# Designing a minibinder against a DUF1905 protein

The surface our binder covers is a patch of strands and loops, rich in aromatic side chains and bordered by polar ones. It belongs to a DUF1905 domain-containing protein from the Patescibacteria group, and the binder is a helical miniprotein of 68 residues.

Target sequence: MKKVLVKKNLGKKVKKIKKYKLTLKVWKWPGDGAWHFVTLPKNLYTEIRGIHGKGMVPIRTTVYKTTWDNSLFPHTQSQSYILAIRKSVRNAEGIFEGDEIPVSFVLR

Starting binder: MSAEEIVDAFFRAFFRVLNAGGSGDDREDRRELRREAERVLESPEVREKYPKLAALAEEVVELLKDYA

Predicted complex (target, then binder):
């Protein structure tokens, strides 16, 4: 029997890649700082916690033509994940508070 | 430190941890974030002015309780 017959199963775990695609509104944390976030829909809180469990969730995020690695933060008060939009991304893509942006990500 | 400086330091540490995305050895970054969250909680001015930030800092301390 050829080893090839089980190769894709032995490579074990073709990584299940679900790509999440959302349009989300950028908001700022109150205060003088420029700390920008988007909030994921509540249904994804339940779904992603079911996949990952507790804690911050490593992801790879794309907005427009910029892709970066980061984590989702499990924000208990809103029962939603929040996703930080760092300054380098905002500068590269011209993103401001109040914008609705196309956010996609995969779990890592 | 002023209240605004405390808030700034917290969010700088918060973004550093989140943007690292769990890659590499980030234990010291997590310890720093926990310390900055504790500083938020120890500041009556910050807690009064930014109660939702204080609540976030409490969640951060709990999440990172093993990084004392």
């Amino acid at each position: 029997m050829k080893k090839v017959l089980v190769k894709k199963n032995l490579g074990k775990k073709v990584k299940k890649i679900k790509k999440y695609k959302l349009t989300l509104k950028v908001w700022k944390w109150p205060g003088d700082g420029a700390w920008h976030f988007v909030t994921l829909p509540k249904n994804l809180y339940t779904e992603i916690r079911g996949i990952h469990g507790k804690g911050m969730v490593p992801i790879r995020t794309t907005v427009y033509k910029t892709t970066w690695d980061n984590s989702l933060f499990p924000h208990t008060q809103s029962q939603s994940y929040i996703l930080a939009i760092r300054k380098s991304v905002r500068n590269a893509e011209g993103i401001f508070e109040g914008d609705e942006i196309p956010v996609s990500f995969v779990l890592r | 430190m002023s209240a605004e400086e405390i808030v700034d330091a917290f969010f700088r540490a918060f973004f550093r941890v989140l943007n690292a995305g769990g890659s590499g050895d980030d234990r010291e970054d997590r310890r720093e974030l926990r310390r900055e969250a504790e500083r938020v909680l120890e500041s009556p001015e910050v807690r009064e002015k930014y109660p939702k930030l204080a609540a976030l800092a409490e969640e951060v301390v709990e999440l990172l309780k093993d990084y004392a």

At the start, the binder's first helix lies across target W29, W35 and F37 and reaches toward R86, while its fourth helix meets W29, M56, F73, T76 and Q77. All structures and binding changes here come from computer prediction, not lab measurement. Each design adds mutations to the current lead and is compared with it. Mutations always refer to the binder.

1. E59D/L63V is predicted to strengthen binding and becomes the current lead. Both mutations shorten side chains on the fourth helix. E59 hydrogen bonds to target T76 and Q77; D59 gives up Q77, keeps T76 and also rests against F73. V63 retains the leucine's contacts with target M56 and F73 and adds G55. Shorter side chains may let the helix sit more snugly, though either mutation could be responsible.

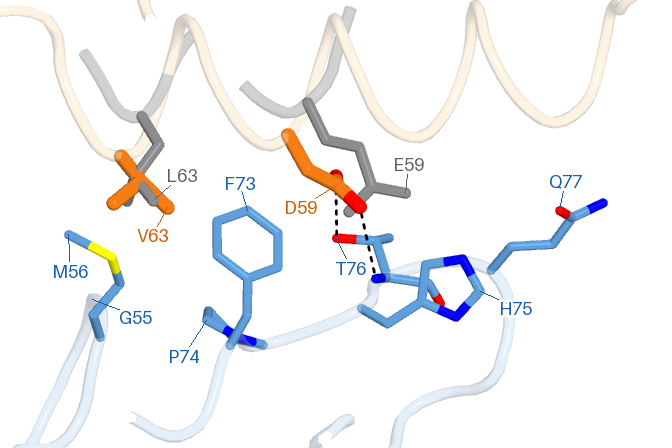
E59D/L63V near target M56, F73, T76 and Q77, with old side chains in gray, new ones in orange and target residues in blue. The close-ups each come from a single predicted structure, whose polar contacts are dashed; the text follows the consensus of the predictions, so the two can differ.

2. F11Y/L64I is expected to be a much weaker binder. F11, on the first helix, nestles among target W29, W35 and F37. Tyrosine loses F37, and neighboring binder R12 leaves W35. Position 64, on the fourth helix, only grazes target M56 with either side chain, so the likelier problem is a hydroxyl added to an aromatic cluster.

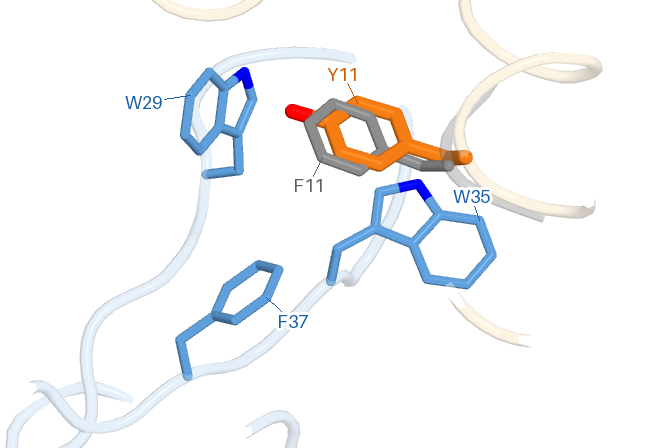
F11Y beside target W29, W35 and F37.

3. K52L/L53T is expected to enhance affinity, and both mutations are carried forward. On the fourth helix, T53 replaces the leucine's nonpolar contact with target W29 with a hydrogen bond, while L52, like the lysine, stays at the fringe. Farther along, binder D66 gains a salt bridge to target K54, and binder Y67 settles against M56 and hydrogen bonds to its backbone. The benefit may come from reseating this whole stretch.

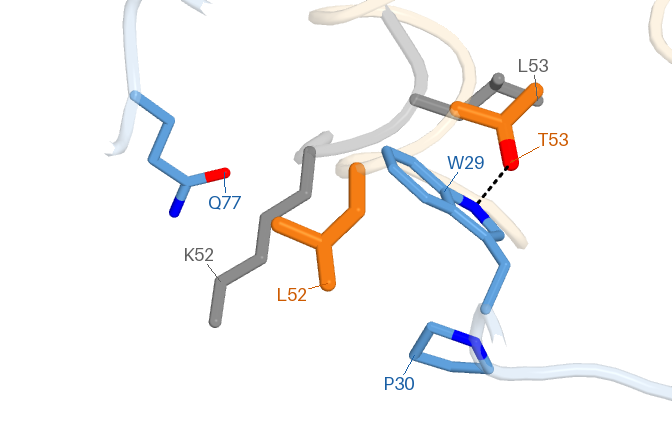
K52L/L53T near target W29, P30 and Q77.

4. L52I/D66Y leaves predicted binding about the same, so the lead stays. I52 makes fuller contact with target W29. Y66, near the end of the fourth helix, still lies against target K54 but cannot form a salt bridge. Either that charge pair matters little or the new packing offsets its loss.

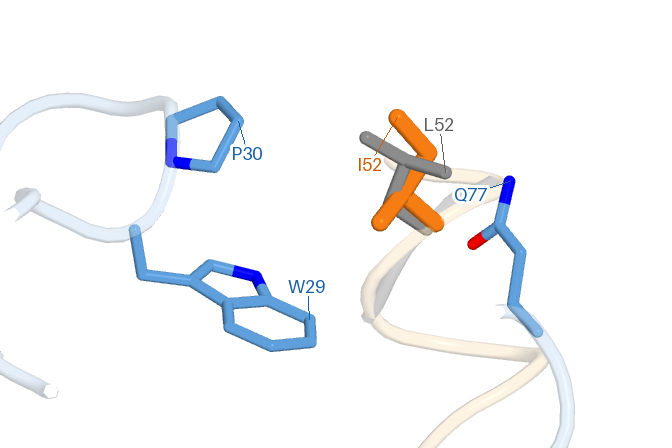
L52I near target W29, P30 and Q77.

5. F15P/L64Q is predicted to weaken binding severely. In the lead, F15 spans target W35, F37, A84 and R86, whereas L64 is peripheral. The mutant cannot be placed reliably on the target. Proline is the natural suspect, since it removes a broad ring and interrupts the first helix's backbone hydrogen bonding.

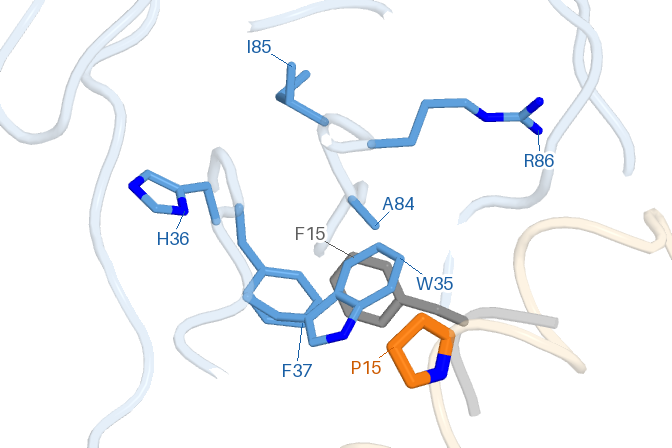
F15P with target W35, F37, A84 and R86.

6. R12Q/F15V is neither superior nor inferior by the score, and is not kept. Q12 leans on target W35 as the arginine does. V15 keeps only W35 from the phenylalanine's wide footprint, while binder L18 picks up target M56. Position 15 apparently does not require a ring, at least in this pairing.

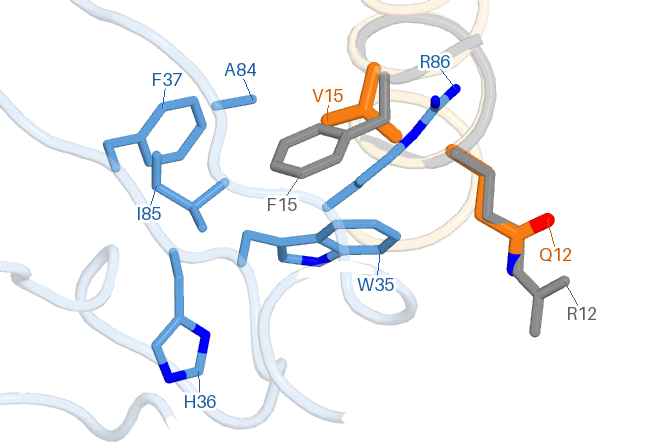
R12Q/F15V with target W35, F37, A84 and R86.

7. D8L/F14V is expected to reduce affinity sharply. Position 8, on the first helix, merely brushes target W35 before and after. F14, farther along, bridges target F37 and F73, and valine makes no lasting contact with either. Hydrogen bonds from binder G21 to target R108 and binder Y67 to target M56 also disappear. Valine is probably too short to fill this space.

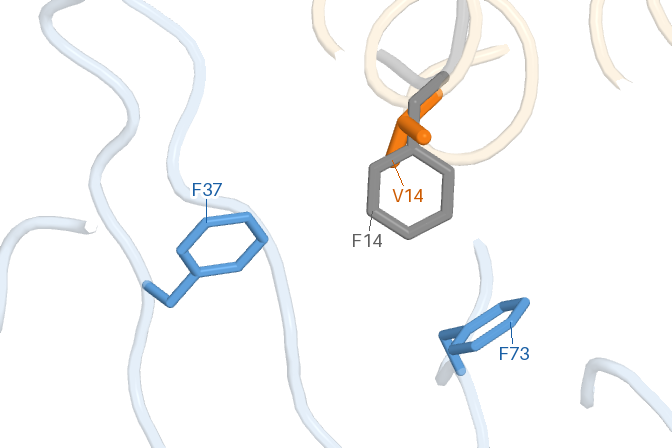
F14V beside target F37 and F73.

8. N19Q/D59Y is predicted to bind far more weakly. In the lead, N19 on the first helix touches target R86, and D59 hydrogen bonds to T76. No dependable arrangement emerges for the mutant. A bulky tyrosine could well disrupt the aspartate's compact polar site, but the glutamine may contribute too.

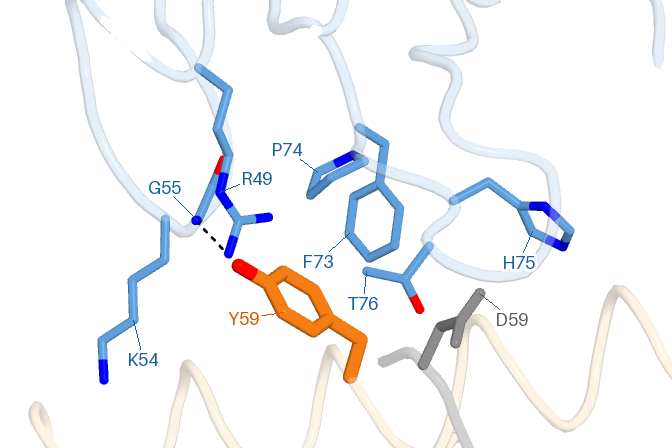
D59Y near target F73, P74, H75 and T76.

9. D59S/V63Y is far inferior by the score. S59 still touches target F73 but loses the hydrogen bonds to T76. V63 sits against target M56, F73 and P74, whereas tyrosine meets G55 and M56 instead. Binder D66 loses its salt bridge and Y67 its hold on target M56, suggesting that the large ring displaces the end of the helix.

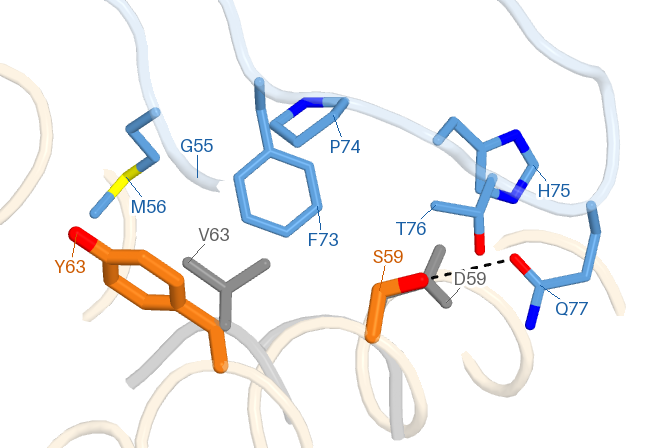
D59S/V63Y with target G55, M56, F73, P74 and T76.

10. With D59W/V63I, affinity is expected to fall steeply. Both side chains grow where the fourth helix meets target F73, and the resulting complex is too uncertain to read. Isoleucine is a modest step from valine, so the tryptophan, far larger than aspartate and lacking its carboxylate for T76, seems the likelier cause.

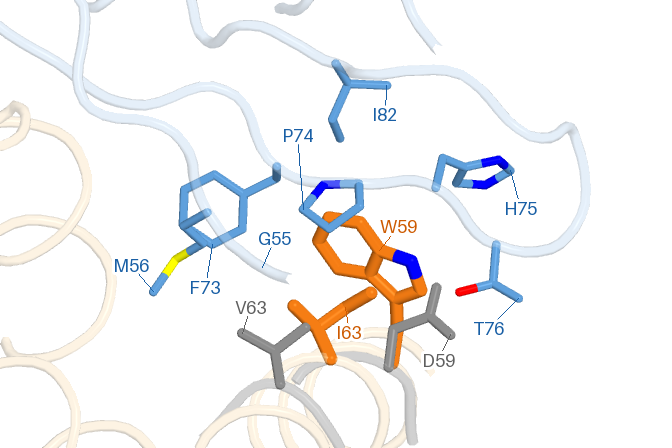
D59W/V63I near target M56, F73, P74 and T76.

11. D8S/F15L makes no clear difference to predicted affinity, and the lead is unchanged. S8 remains marginal at target W35. L15 keeps W35 and F37 but lets go of A84 and R86, while binder V7 takes over from R12 against W35. As with valine, a smaller hydrophobic residue seems sufficient at 15.

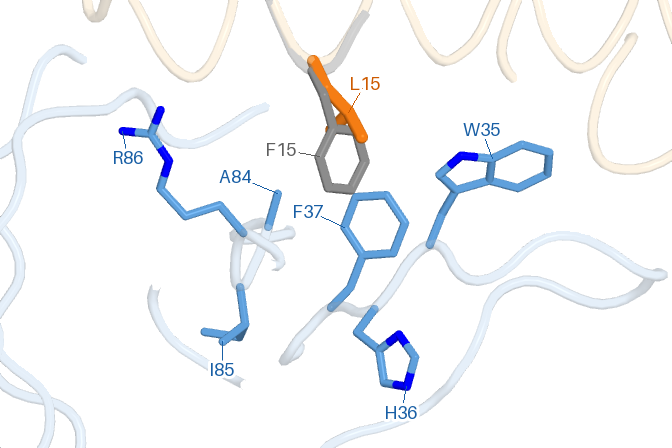
F15L with target W35, F37, A84 and R86.

12. F11N/N19Q is predicted to weaken binding greatly. Asparagine puts a small polar group where F11 fits among target W29, W35 and F37, and glutamine lengthens the side chain facing R86. The binder has no trustworthy placement. Losing the ring is a plausible explanation, although N19Q also appears in design 8 and cannot be cleared.

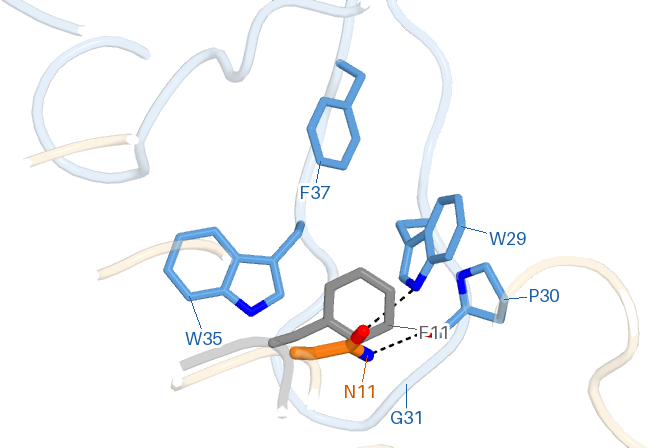
F11N near target W29, W35 and F37.

13. L18N/V63Y is expected to be a far weaker binder. N18, on the first helix, preserves the backbone hydrogen bond to target S71 but loses the leucine's contact with F73. Y63 touches target G55 and P74, abandoning M56 and F73. As in design 9, the binder's D66 salt bridge and Y67 hydrogen bond vanish, which supports the idea that tyrosine is too large here.

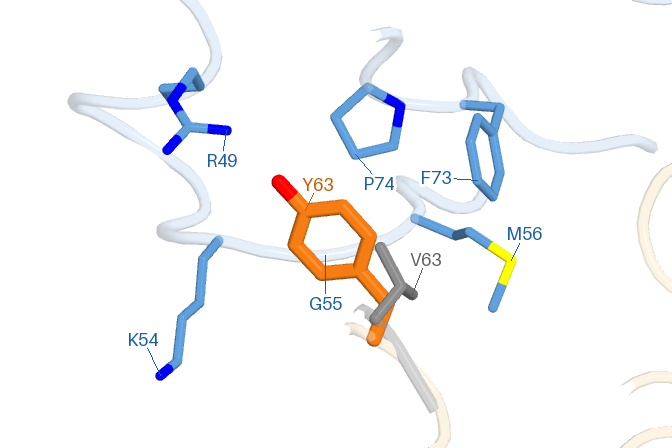
V63Y near target G55, M56, F73 and P74.

14. F14Y/D59E is predicted to bind much more weakly. Y14 keeps target F37 and F73 and adds a hydrogen bond to H75. The longer E59 reaches the backbone of target T76 and Q77 but leaves F73. Meanwhile, binder T53 loses its hydrogen bond to target W29, and L56 loses both W29 and F73. The new polar contacts may come at the expense of the fourth helix's fit.

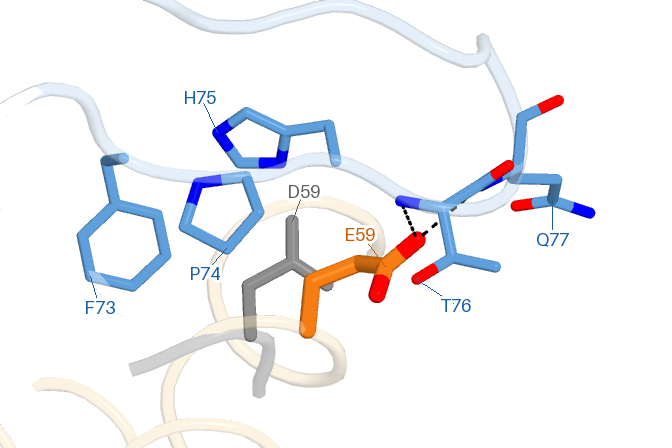
D59E with target F73, H75, T76 and Q77.

15. F15Q/L56R is inferior by the score, and by a wide margin. Glutamine replaces the ring against target W35 and F37, while arginine replaces the fourth-helix leucine lying between W29 and F73. The prediction settles on no reliable complex. Both mutations put polar groups against aromatic surfaces, so either could be at fault.

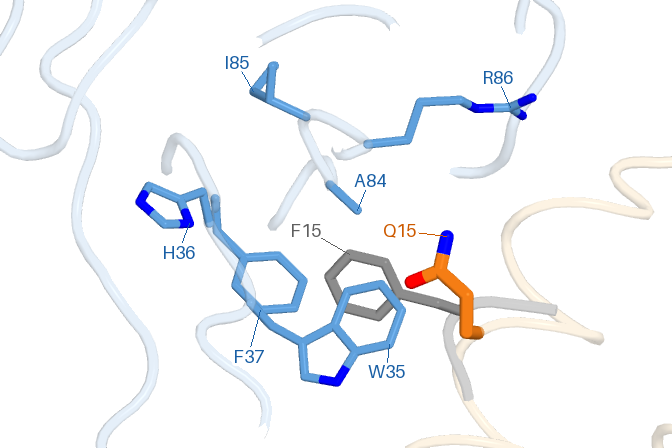
F15Q near target W35, F37, A84 and R86.

16. L56K/D59S is expected to reduce affinity drastically. The mutations remove the leucine that meets target W29 and F73 and the aspartate that bonds to T76, and the binder's position again becomes uncertain. Burying a positive charge at 56 is probably costly, though D59S also figures in the poor result of design 9.

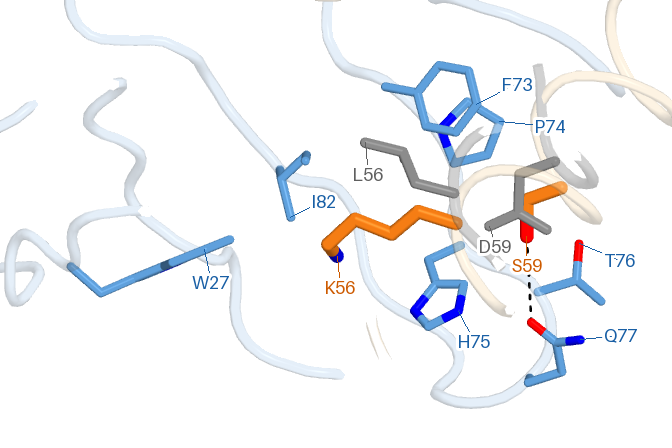
L56K/D59S near target W27, F73, H75 and T76.

17. For F11H/L52M, predicted binding is far weaker. H11 hydrogen bonds to target W29 and still touches W35, but loses F37. M52 moves in from the fringe to contact target W27, W29 and P30. Those additions do not rescue the design, perhaps because the smaller, more polar histidine is a poor substitute for phenylalanine.

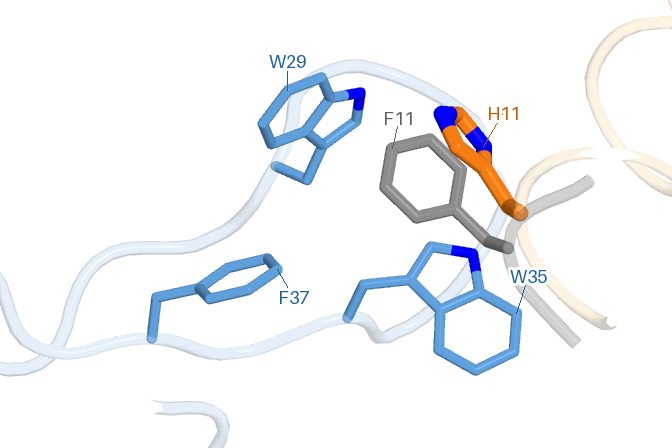
F11H beside target W29, W35 and F37.

18. L52W/L64V is expected to be a substantially weaker binder. Unlike the peripheral leucine, W52 lies against target W27, H75 and I82 and hydrogen bonds to H75. V64 loses a faint contact with M56. Along the same helix, binder L56 leaves target W29, D59 leaves F73 and V63 leaves M56. The tryptophan may win its own contacts by levering these residues away.

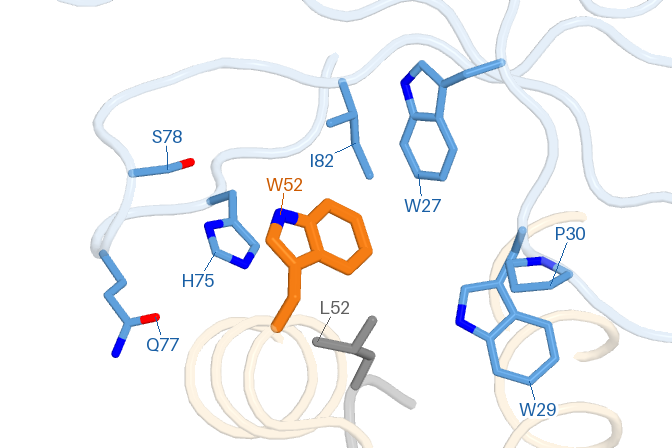
L52W near target W27, W29, H75 and I82.

19. F11Y/D59E is predicted to weaken binding markedly. This time Y11 keeps target W29, W35 and F37 and hydrogen bonds to W29. E59 retains F73 and T76 and adds H75 and Q77, while binder V63 loses target P74. The contacts do not explain so large a drop, though each mutation also appears in an earlier design that fares badly.

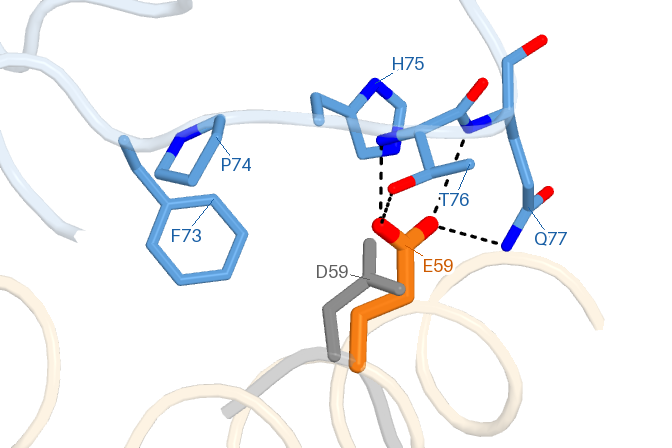
D59E with target F73, H75, T76 and Q77.

The best design overall is design 3, which carries K52L/L53T/E59D/L63V. It is predicted to bind far more tightly than the starting binder, and its interface is modelled with confidence.

Final binder: MSAEEIVDAFFRAFFRVLNAGGSGDDREDRRELRREAERVLESPEVREKYPLTAALAEDVVEVLKDYA

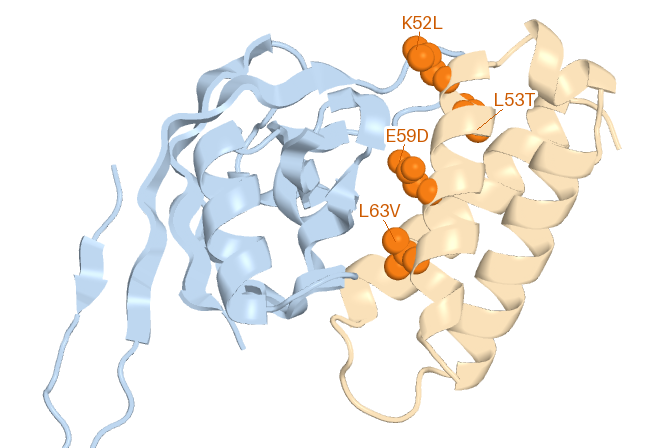
The final complex, with the target in pale blue, the binder in pale orange and the side chains that differ from the start as orange spheres.

So what does this target want? Because the mutations come in pairs, preferences at single positions remain inferences. On the first helix, the predictions favor phenylalanine at binder positions 11 and 14, covering target W29, W35, F37 and F73, with L18 also against F73. Position 15 is more forgiving: designs with valine or leucine hold their ground, while those with proline or glutamine do not.

On the fourth helix, the predictions favor a compact fit: T53 hydrogen bonding to target W29, hydrophobic L56 between W29 and F73, a short aspartate at 59 for T76, and a small valine at 63 against M56, F73 and P74. Leucine or isoleucine suits position 52. Binder Y67 adds a hold on target M56, while the salt bridge from D66 appears replaceable.

The predictions disfavor polar substitutes at 11, 14 and 18, positive charge at 56, and large rings at 52, 59 and 63. They also warn against chasing extra contacts, since several designs gain hydrogen bonds and are still expected to bind much more weakly.